# Side-chain replacements in a minibinder against a TtsA-like protein

The target was the TtsA-like glycoside hydrolase family 108 domain-containing protein.

Target sequence: MKENFDKALELLLKHEGGYVNHPSDPGGITNLGVTKKVYEDWVGHEVTEEDMKKLTPEDVAPIYLENYWEKARCDFLPSGIDYIVFDWAVNSGVSRSSKGLQKCCGAEPDGIIGPKTLALLEGQNKRYMVEKFKEIRQDFYKSLDTFDTFGNGWTSRNNEVTEVALEMVDD

Starting minibinder sequence: SEHARLVAEVTAAVERQPRRRGLSLSQLPEYAEAFAKLPVRQLRRWAALFRRVEREDLDIRDYLDH

Backbone model:
Amino acid sequence: MKENFDKALELLLKHEGGYVNHPSDPGGITNLGVTKKVYEDWVGHEVTEEDMKKLTPEDVAPIYLENYWEKARCDFLPSGIDYIVFDWAVNSGVSRSSKGLQKCCGAEPDGIIGPKTLALLEGQNKRYMVEKFKEIRQDFYKSLDTFDTFGNGWTSRNNEVTEVALEMVDD
Amino acid sequence: SEHARLVAEVTAAVERQPRRRGLSLSQLPEYAEAFAKLPVRQLRRWAALFRRVEREDLDIRDYLDH
């Protein structure tokens, strides 16, 4: 739902770090989950470290809107489902999150949320879709060689996002 | 009905716009069937999106699943 983006971004940004400058990492200046390079590409010119430090949620919102929310068709998704698809799209990519939703509703998992996917989702129990999406996201993490290192954090985020999404479905 | 008019509009866009690139979509009946299952509020969003896609000369196939 288009009207849900601001709240979904607010919730997502709680998981993203604030300003970070790693001197040993050339792309290490990051704020609100956006690197200096990504922000420079967005505004069309170089920016300073001080510019990066001053970024606000309003500054990064259009980047998240265009690159994730709109590409994952979250405007067309029911409340709750829009949030979980958005969160995983930011975390693991739009195509992977979109395929996850398609697997939940029995659509061809081509990574494009289009009219056929939405028609199949329309007939589904939304709470069941949220719970099934959580399972697919978790199974993906467990399949990664790095799960032993990062899996606790990934699992905690998946659980928290799912609980919030279930409340959105019930509203 | 508004629902019927919107289904016709979005289906026509899916037929018309690929033809400008020399393409005919074999799945047109499947897209029409899918649109018919969607509520009016979603059909309005699809119609608005396809008007933008046409206006900006974007490729409508980037918005259509298989």

All structures and binding effects described here were computed, and none was measured.

## 1. R45M

The replacement R45M, in helix 3 of the starting binder, improved the modelled interface. Arginine had formed a salt bridge with target E3 and rested against target F76. Methionine gave up the bridge and lay against target D75 and F76, which suggested that a flexible, nonpolar side chain suited the aromatic ring well enough to offset the lost ion pair. This design became the running best.

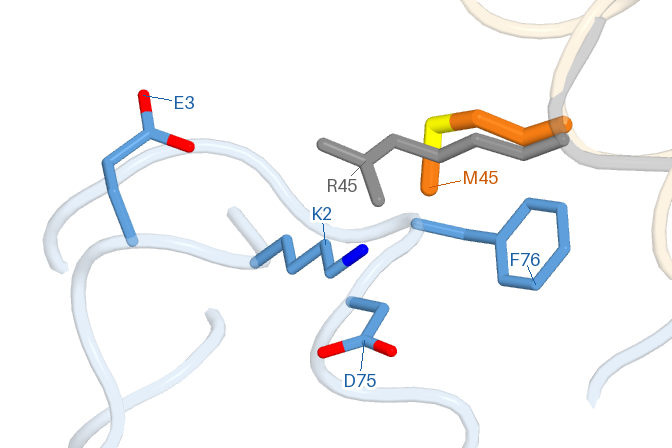
R45M beside target E3, D75 and F76, with the old side chain in gray, the new one in orange and target residues in blue. These views use one predicted model apiece and draw its polar contacts as dashes; a bond that most other predictions lack is treated as absent in the text.

## 2. Q42N and W46F

Together, Q42N and W46F in helix 3 had a positive predicted effect, and both were carried forward. The shorter amide of binder N42 kept the hydrogen bond to the backbone of target F76 and also settled against that residue. Phenylalanine covered the same target residues as tryptophan had (F76, G114, P115 and L118), while binder Y31 gained contact with target P115. Smaller side chains may have allowed a closer fit, although neither replacement was tested alone.

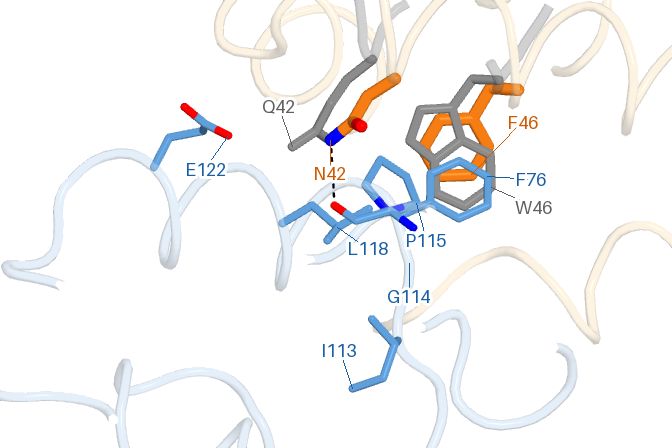
W46F and Q42N with target F76, G114, P115 and L118.

## 3. A34L and D65E

With A34L in helix 2 and D65E in the C-terminal loop, the modelled interface deteriorated sharply, and the pair was discarded. Leucine retained alanine's contacts with target P115 and K116. Binder D65, however, had been hydrogen-bonded to the target backbone at G114, K116 and T117 and to the T117 side chain, whereas glutamate only grazed target I112 and G114. Binder Y31 and Y63 also lost contacts.

The aspartate sat at the start of a target helix, where exposed backbone NH groups commonly welcome a carboxylate. An extra methylene probably spoiled that geometry, though A34L may have contributed.

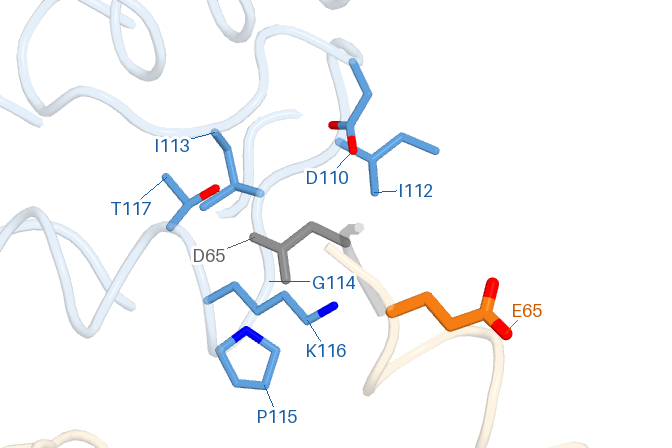
D65E with target I112, G114, K116 and T117.

## 4. D65F

On its own, D65F had a strongly negative predicted effect. Phenylalanine leaned against target I112 but could make none of aspartate's side-chain hydrogen bonds. The neighboring binder residue H66 exchanged its backbone hydrogen bond with target K116 for one with T117 and made new contacts at target E108 and D110. These apparently did not make up for the lost polar network, and the running best kept D65.

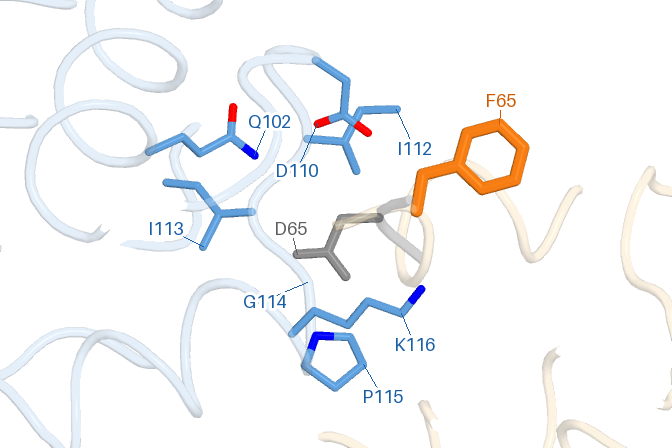
D65F with target D110, I112, G114 and K116.

## 5. E30D, A34S and R61I

This step combined E30D and A34S in helix 2 with R61I in the C-terminal loop, and the modelled interface deteriorated. Binder E30 had lain along target K116 and formed a salt bridge with it, but the shorter aspartate scarcely reached the lysine. Serine kept alanine's contact with target P115 and lost that with K116. Isoleucine gave up arginine's faint contact with target I112, and binder D62 lost its backbone hydrogen bond to target R73. A looser hold on the lysine was one plausible cause, and none of the replacements was kept.

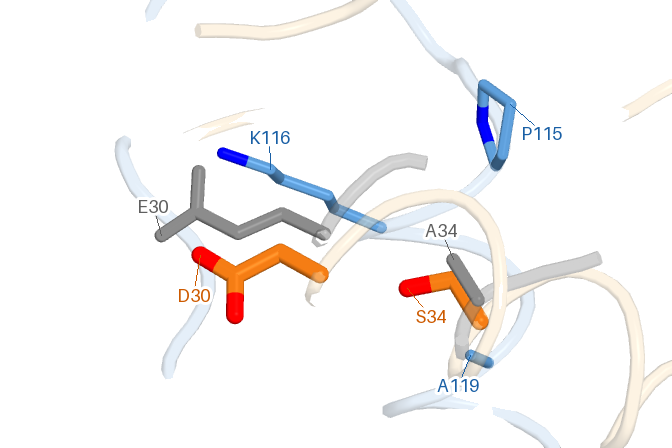
A34S and E30D with target P115, K116 and A119.

## 6. P18F, Q27R and L49I

The predicted effect of P18F, Q27R and L49I, in helices 1, 2 and 3 respectively, was positive, and all three entered the running best. Isoleucine sat against target F76, which leucine had only brushed. Binder position 18 had no stable target contact before or after, although removing a proline can steady a helix. Binder Q27 also lacked a stable contact at this stage, and arginine brought a like charge near target K116, normally a liability. The contacts did not establish which replacement produced the gain.

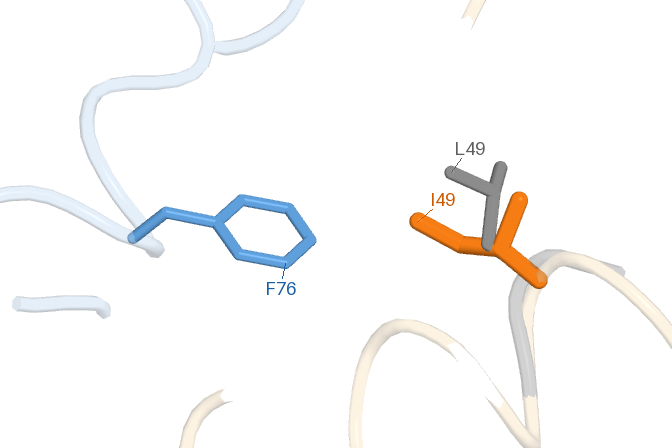
L49I beside target F76.

## 7. N42E and D65F

Pairing N42E in helix 3 with D65F made the modelled interface deteriorate greatly. Glutamate remained against target F76, but lost asparagine's hydrogen bond to its backbone and placed a negative charge near target E122. Binder F65 again met only target I112, and binder H66 rearranged its contacts. Because D65F had been damaging alone, any additional cost of the charge repulsion remained uncertain. Neither replacement was retained.

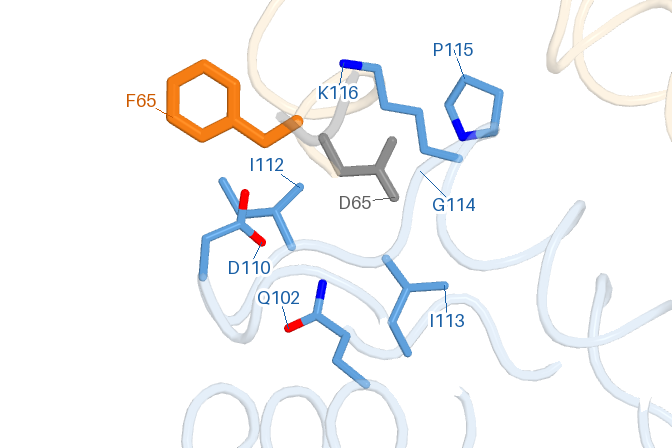
D65F with target D110, I112, G114 and K116.

## 8. N42L and D65L

Two replacements by leucine, N42L and D65L, had a strongly negative predicted effect and were dropped. Binder L42 lay against target F76 and binder L65 against target I112, but the hydrogen bonds at both positions were gone. Binder R41 also lost a salt bridge with target E3. Leucine resembles asparagine and aspartate in shape, so the result suggested that filling the space was insufficient without polar groups at one or both sites.

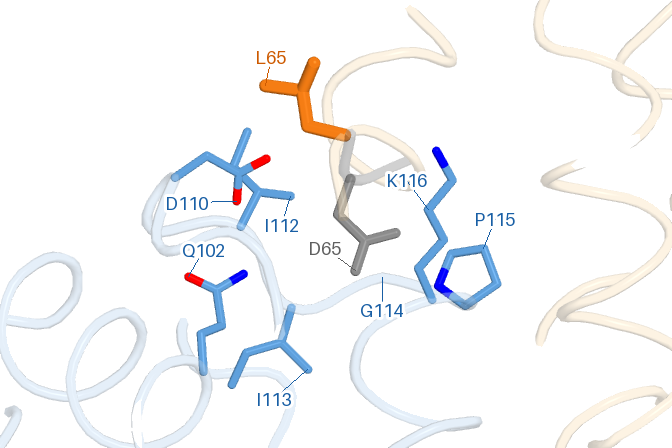
D65L with target I112, G114, P115 and K116.

## 9. Y31K, M45S and D65Y

After Y31K in helix 2, M45S in helix 3 and D65Y in the C-terminal loop, the modelled interface deteriorated severely. In the running best, which stayed unchanged, Y31 covered target P115 and K116, M45 met target D75 and F76, and D65 bonded to the start of the target helix. The variant could not be placed reliably on the target, so its contacts offered no explanation. Losing nonpolar surface and the carboxylate together was a plausible cause.

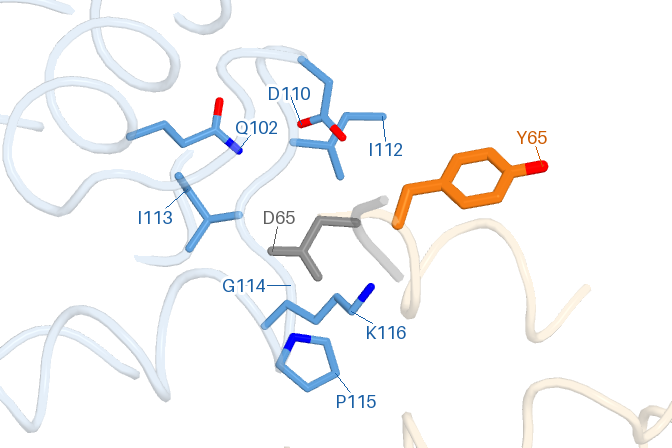
D65Y with target D110, I112, G114 and K116.

## 10. A34E, L38A and D65G

The combination of A34E in helix 2, L38A in the following loop and D65G was strongly negative in its predicted effect and was set aside. The binder adopted a different pose. Its E34 had no lasting contact where alanine had met target P115 and K116. Binder L38 had covered target P115, L118 and A119, whereas alanine merely skimmed target T35, and binder G65 lay loosely by target S95. Removing nonpolar and polar anchors at once probably left too little to define the original site.

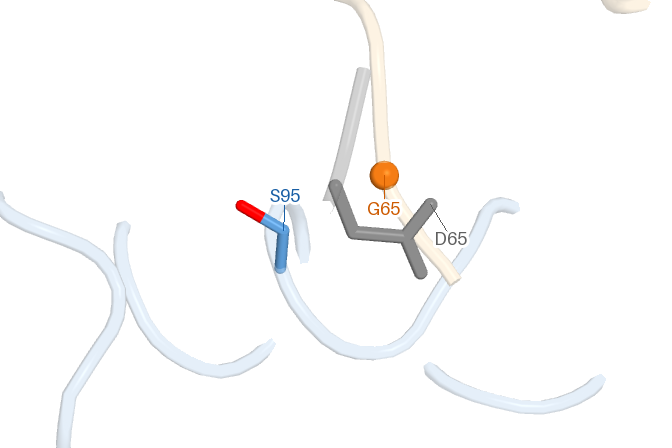
D65G near target S95, with the old binder laid onto the new pose.

## 11. L64W

The single replacement L64W, in the C-terminal loop, caused a large deterioration of the modelled interface. Tryptophan contacted target P115 just as leucine had, but its neighbors were disturbed. Binder D62 lost its backbone hydrogen bond to target R73, binder Y63 traded its packing against that arginine for a backbone hydrogen bond, and binder D65 lost contact with target I112. The indole was probably too bulky for the loop to sit as before, and the running best retained leucine.

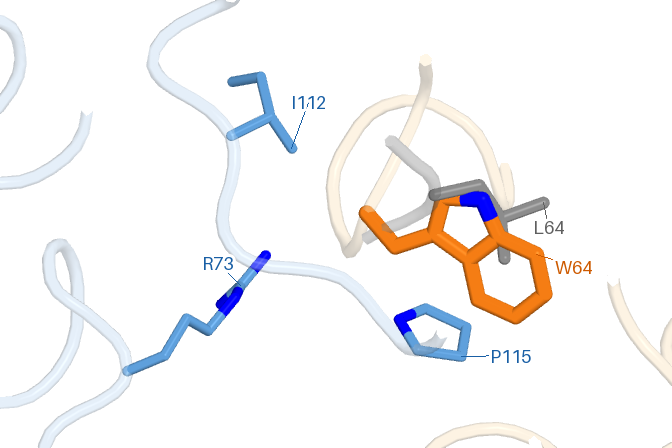
L64W with target R73, I112 and P115.

## 12. M45L, L64I and D65L

A strongly negative predicted effect followed from M45L in helix 3 together with L64I and D65L in the loop, and none was adopted. The conservative replacements preserved their partners: target D75 and F76 for binder L45, and target P115 for binder I64. Binder L65 made only glancing contact with target D110 and I112, while binder H66 lost its backbone hydrogen bonds to target D110 and K116. The missing aspartate was the likeliest cause, though this step did not isolate it.

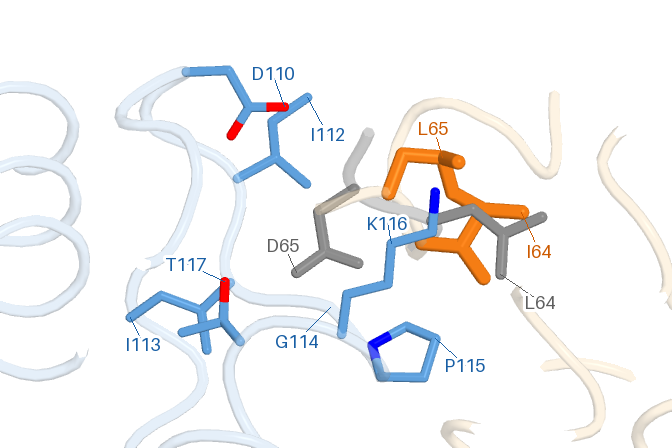
D65L and L64I with target D110, I112, P115 and K116.

## 13. L38F, F46M and D62T

The modelled interface deteriorated steeply when L38F and D62T, both in loops, accompanied F46M in helix 3. Binder L38 and F46 had shared the nonpolar surface of target P115 and L118, and the backbone of binder D62 had bonded to target R73. No dependable placement emerged for the variant, so the contacts could not show which replacement mattered. The running best remained as it was.

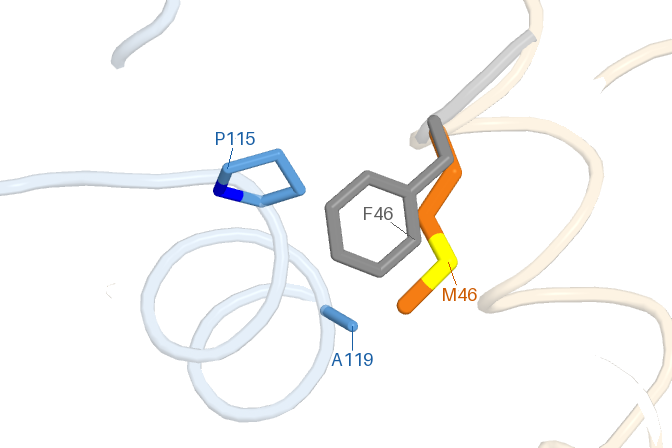
F46M with target P115 and A119, the old binder being superimposed on the new pose.

## 14. E30Y

For E30Y in helix 2, the predicted effect was negative. Glutamate had formed a salt bridge with target K116, whereas tyrosine made only marginal contact with it. Taken with the shorter aspartate of step 5, this suggested that the position needed both a negative charge and enough length to deliver it. The binder kept E30.

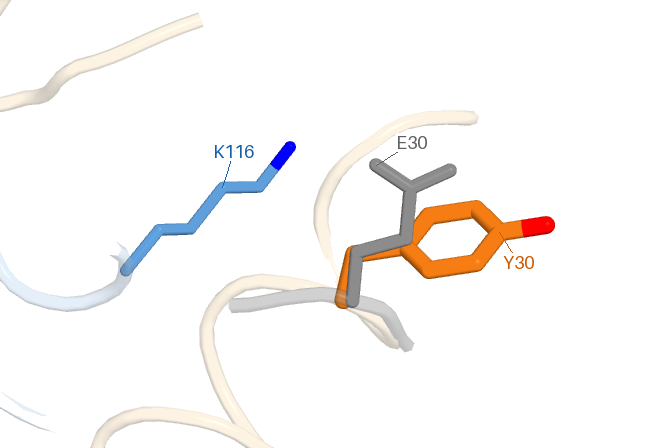
E30Y beside target K116.

## 15. I49V

The replacement I49V in helix 3 left the modelled interface essentially unchanged. Valine, one carbon smaller, hardly reached target F76, against which isoleucine had rested. Close contact here therefore seemed to matter little, a reason for caution in crediting L49I with the gain in step 6. Isoleucine stayed in the running best.

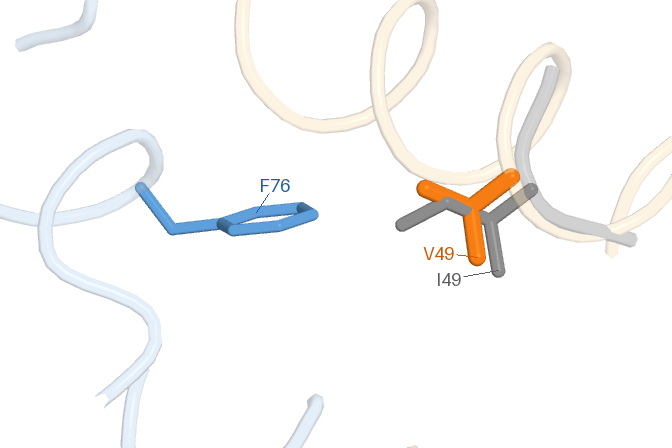
I49V beside target F76.

## 16. R41V and D65W

Combining R41V in helix 3 with D65W gave a strongly negative predicted effect, and both were rejected. Valine lost arginine's contact with target M1 and its salt bridge with target E3. Tryptophan lay against target D110 and I112 without reproducing aspartate's hydrogen bonds, and binder H66 lost its backbone bond to target K116. Aromatic surface again appeared a poor substitute for the carboxylate, although the share due to R41V was unknown.

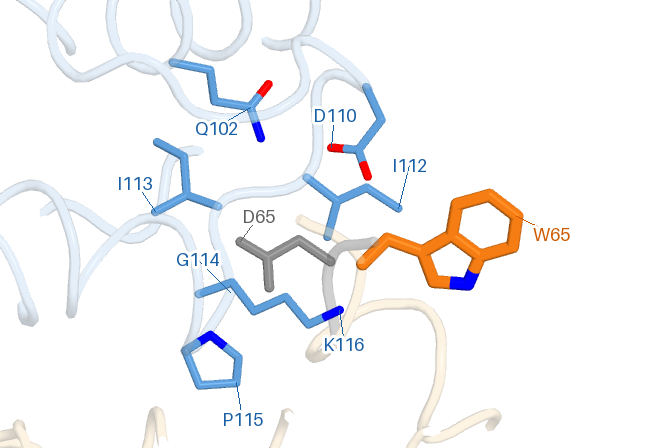
D65W with target D110, I112, G114 and K116.

## 17. D62I and Y63R

With the adjacent loop replacements D62I and Y63R, the modelled interface deteriorated greatly, and neither was kept. Both positions let go of target R73: isoleucine lacked aspartate's backbone hydrogen bond, and arginine only brushed target I112. Binder D65, though unchanged, lost its contact with target I112 and its hydrogen bond to target G114, while binder L38 parted from target P115. The original pair may thus have helped to position the rest of the loop.

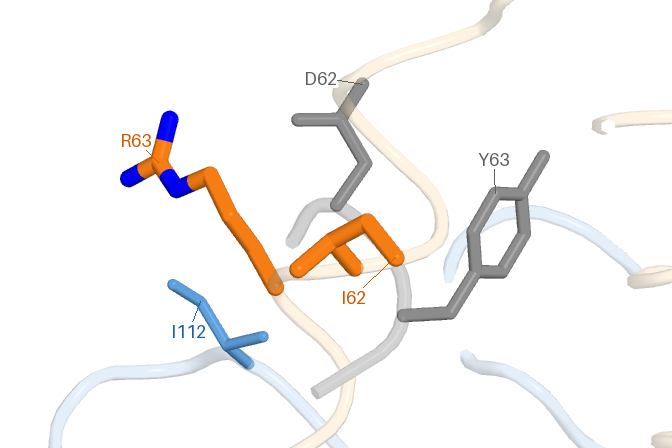
Y63R and D62I near target I112, with the old binder overlaid on the new pose.

## The final design and what the target favored

The best design came from step 6 and carried P18F, Q27R, Q42N, R45M, W46F and L49I. Its interface was predicted with confidence and was greatly improved over that of the starting design.

Final sequence: SEHARLVAEVTAAVERQFRRRGLSLSRLPEYAEAFAKLPVRNLRMFAAIFRRVEREDLDIRDYLDH

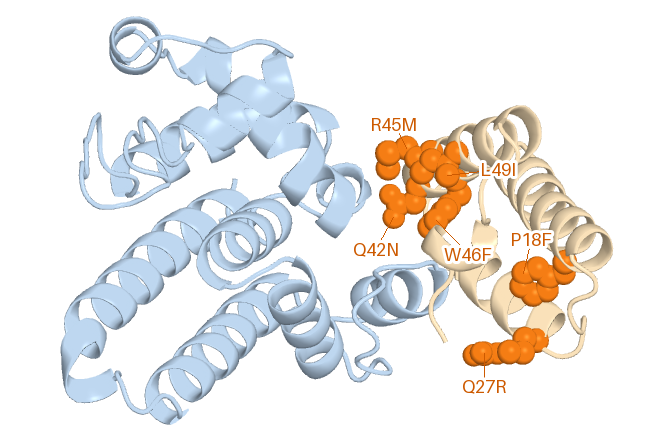
The whole final complex, with the target in pale blue, the binder in pale orange and side chains that differ from the start as orange spheres.

Above all, the predictions favored aspartate at binder position 65, hydrogen-bonded to target G114, K116 and T117. Every design without it fared far worse, whether it carried glutamate, glycine, leucine or an aromatic residue, although only phenylalanine was tested alone. They also favored preserving the surrounding binder loop, with a moderately sized L64 against target P115, and D62 and Y63 beside target R73.

Across target F76, P115 and L118, the preferred models placed nonpolar binder side chains, namely L38, M45 and F46, with the neutral amide of N42 bonding to the target backbone. Binder position 49 accepted either isoleucine or valine. Binder Y31 and A34 lay against target P115 and K116, though their individual contributions were not isolated, and position 30 did best with a glutamate long enough to pair with that lysine.

The predictions argued against trading the binder's hydrogen bonds for nonpolar bulk, crowding its position 64, or removing the charge at its position 30. They favored modest refinement of helix 3 around target F76, with the C-terminal loop left intact.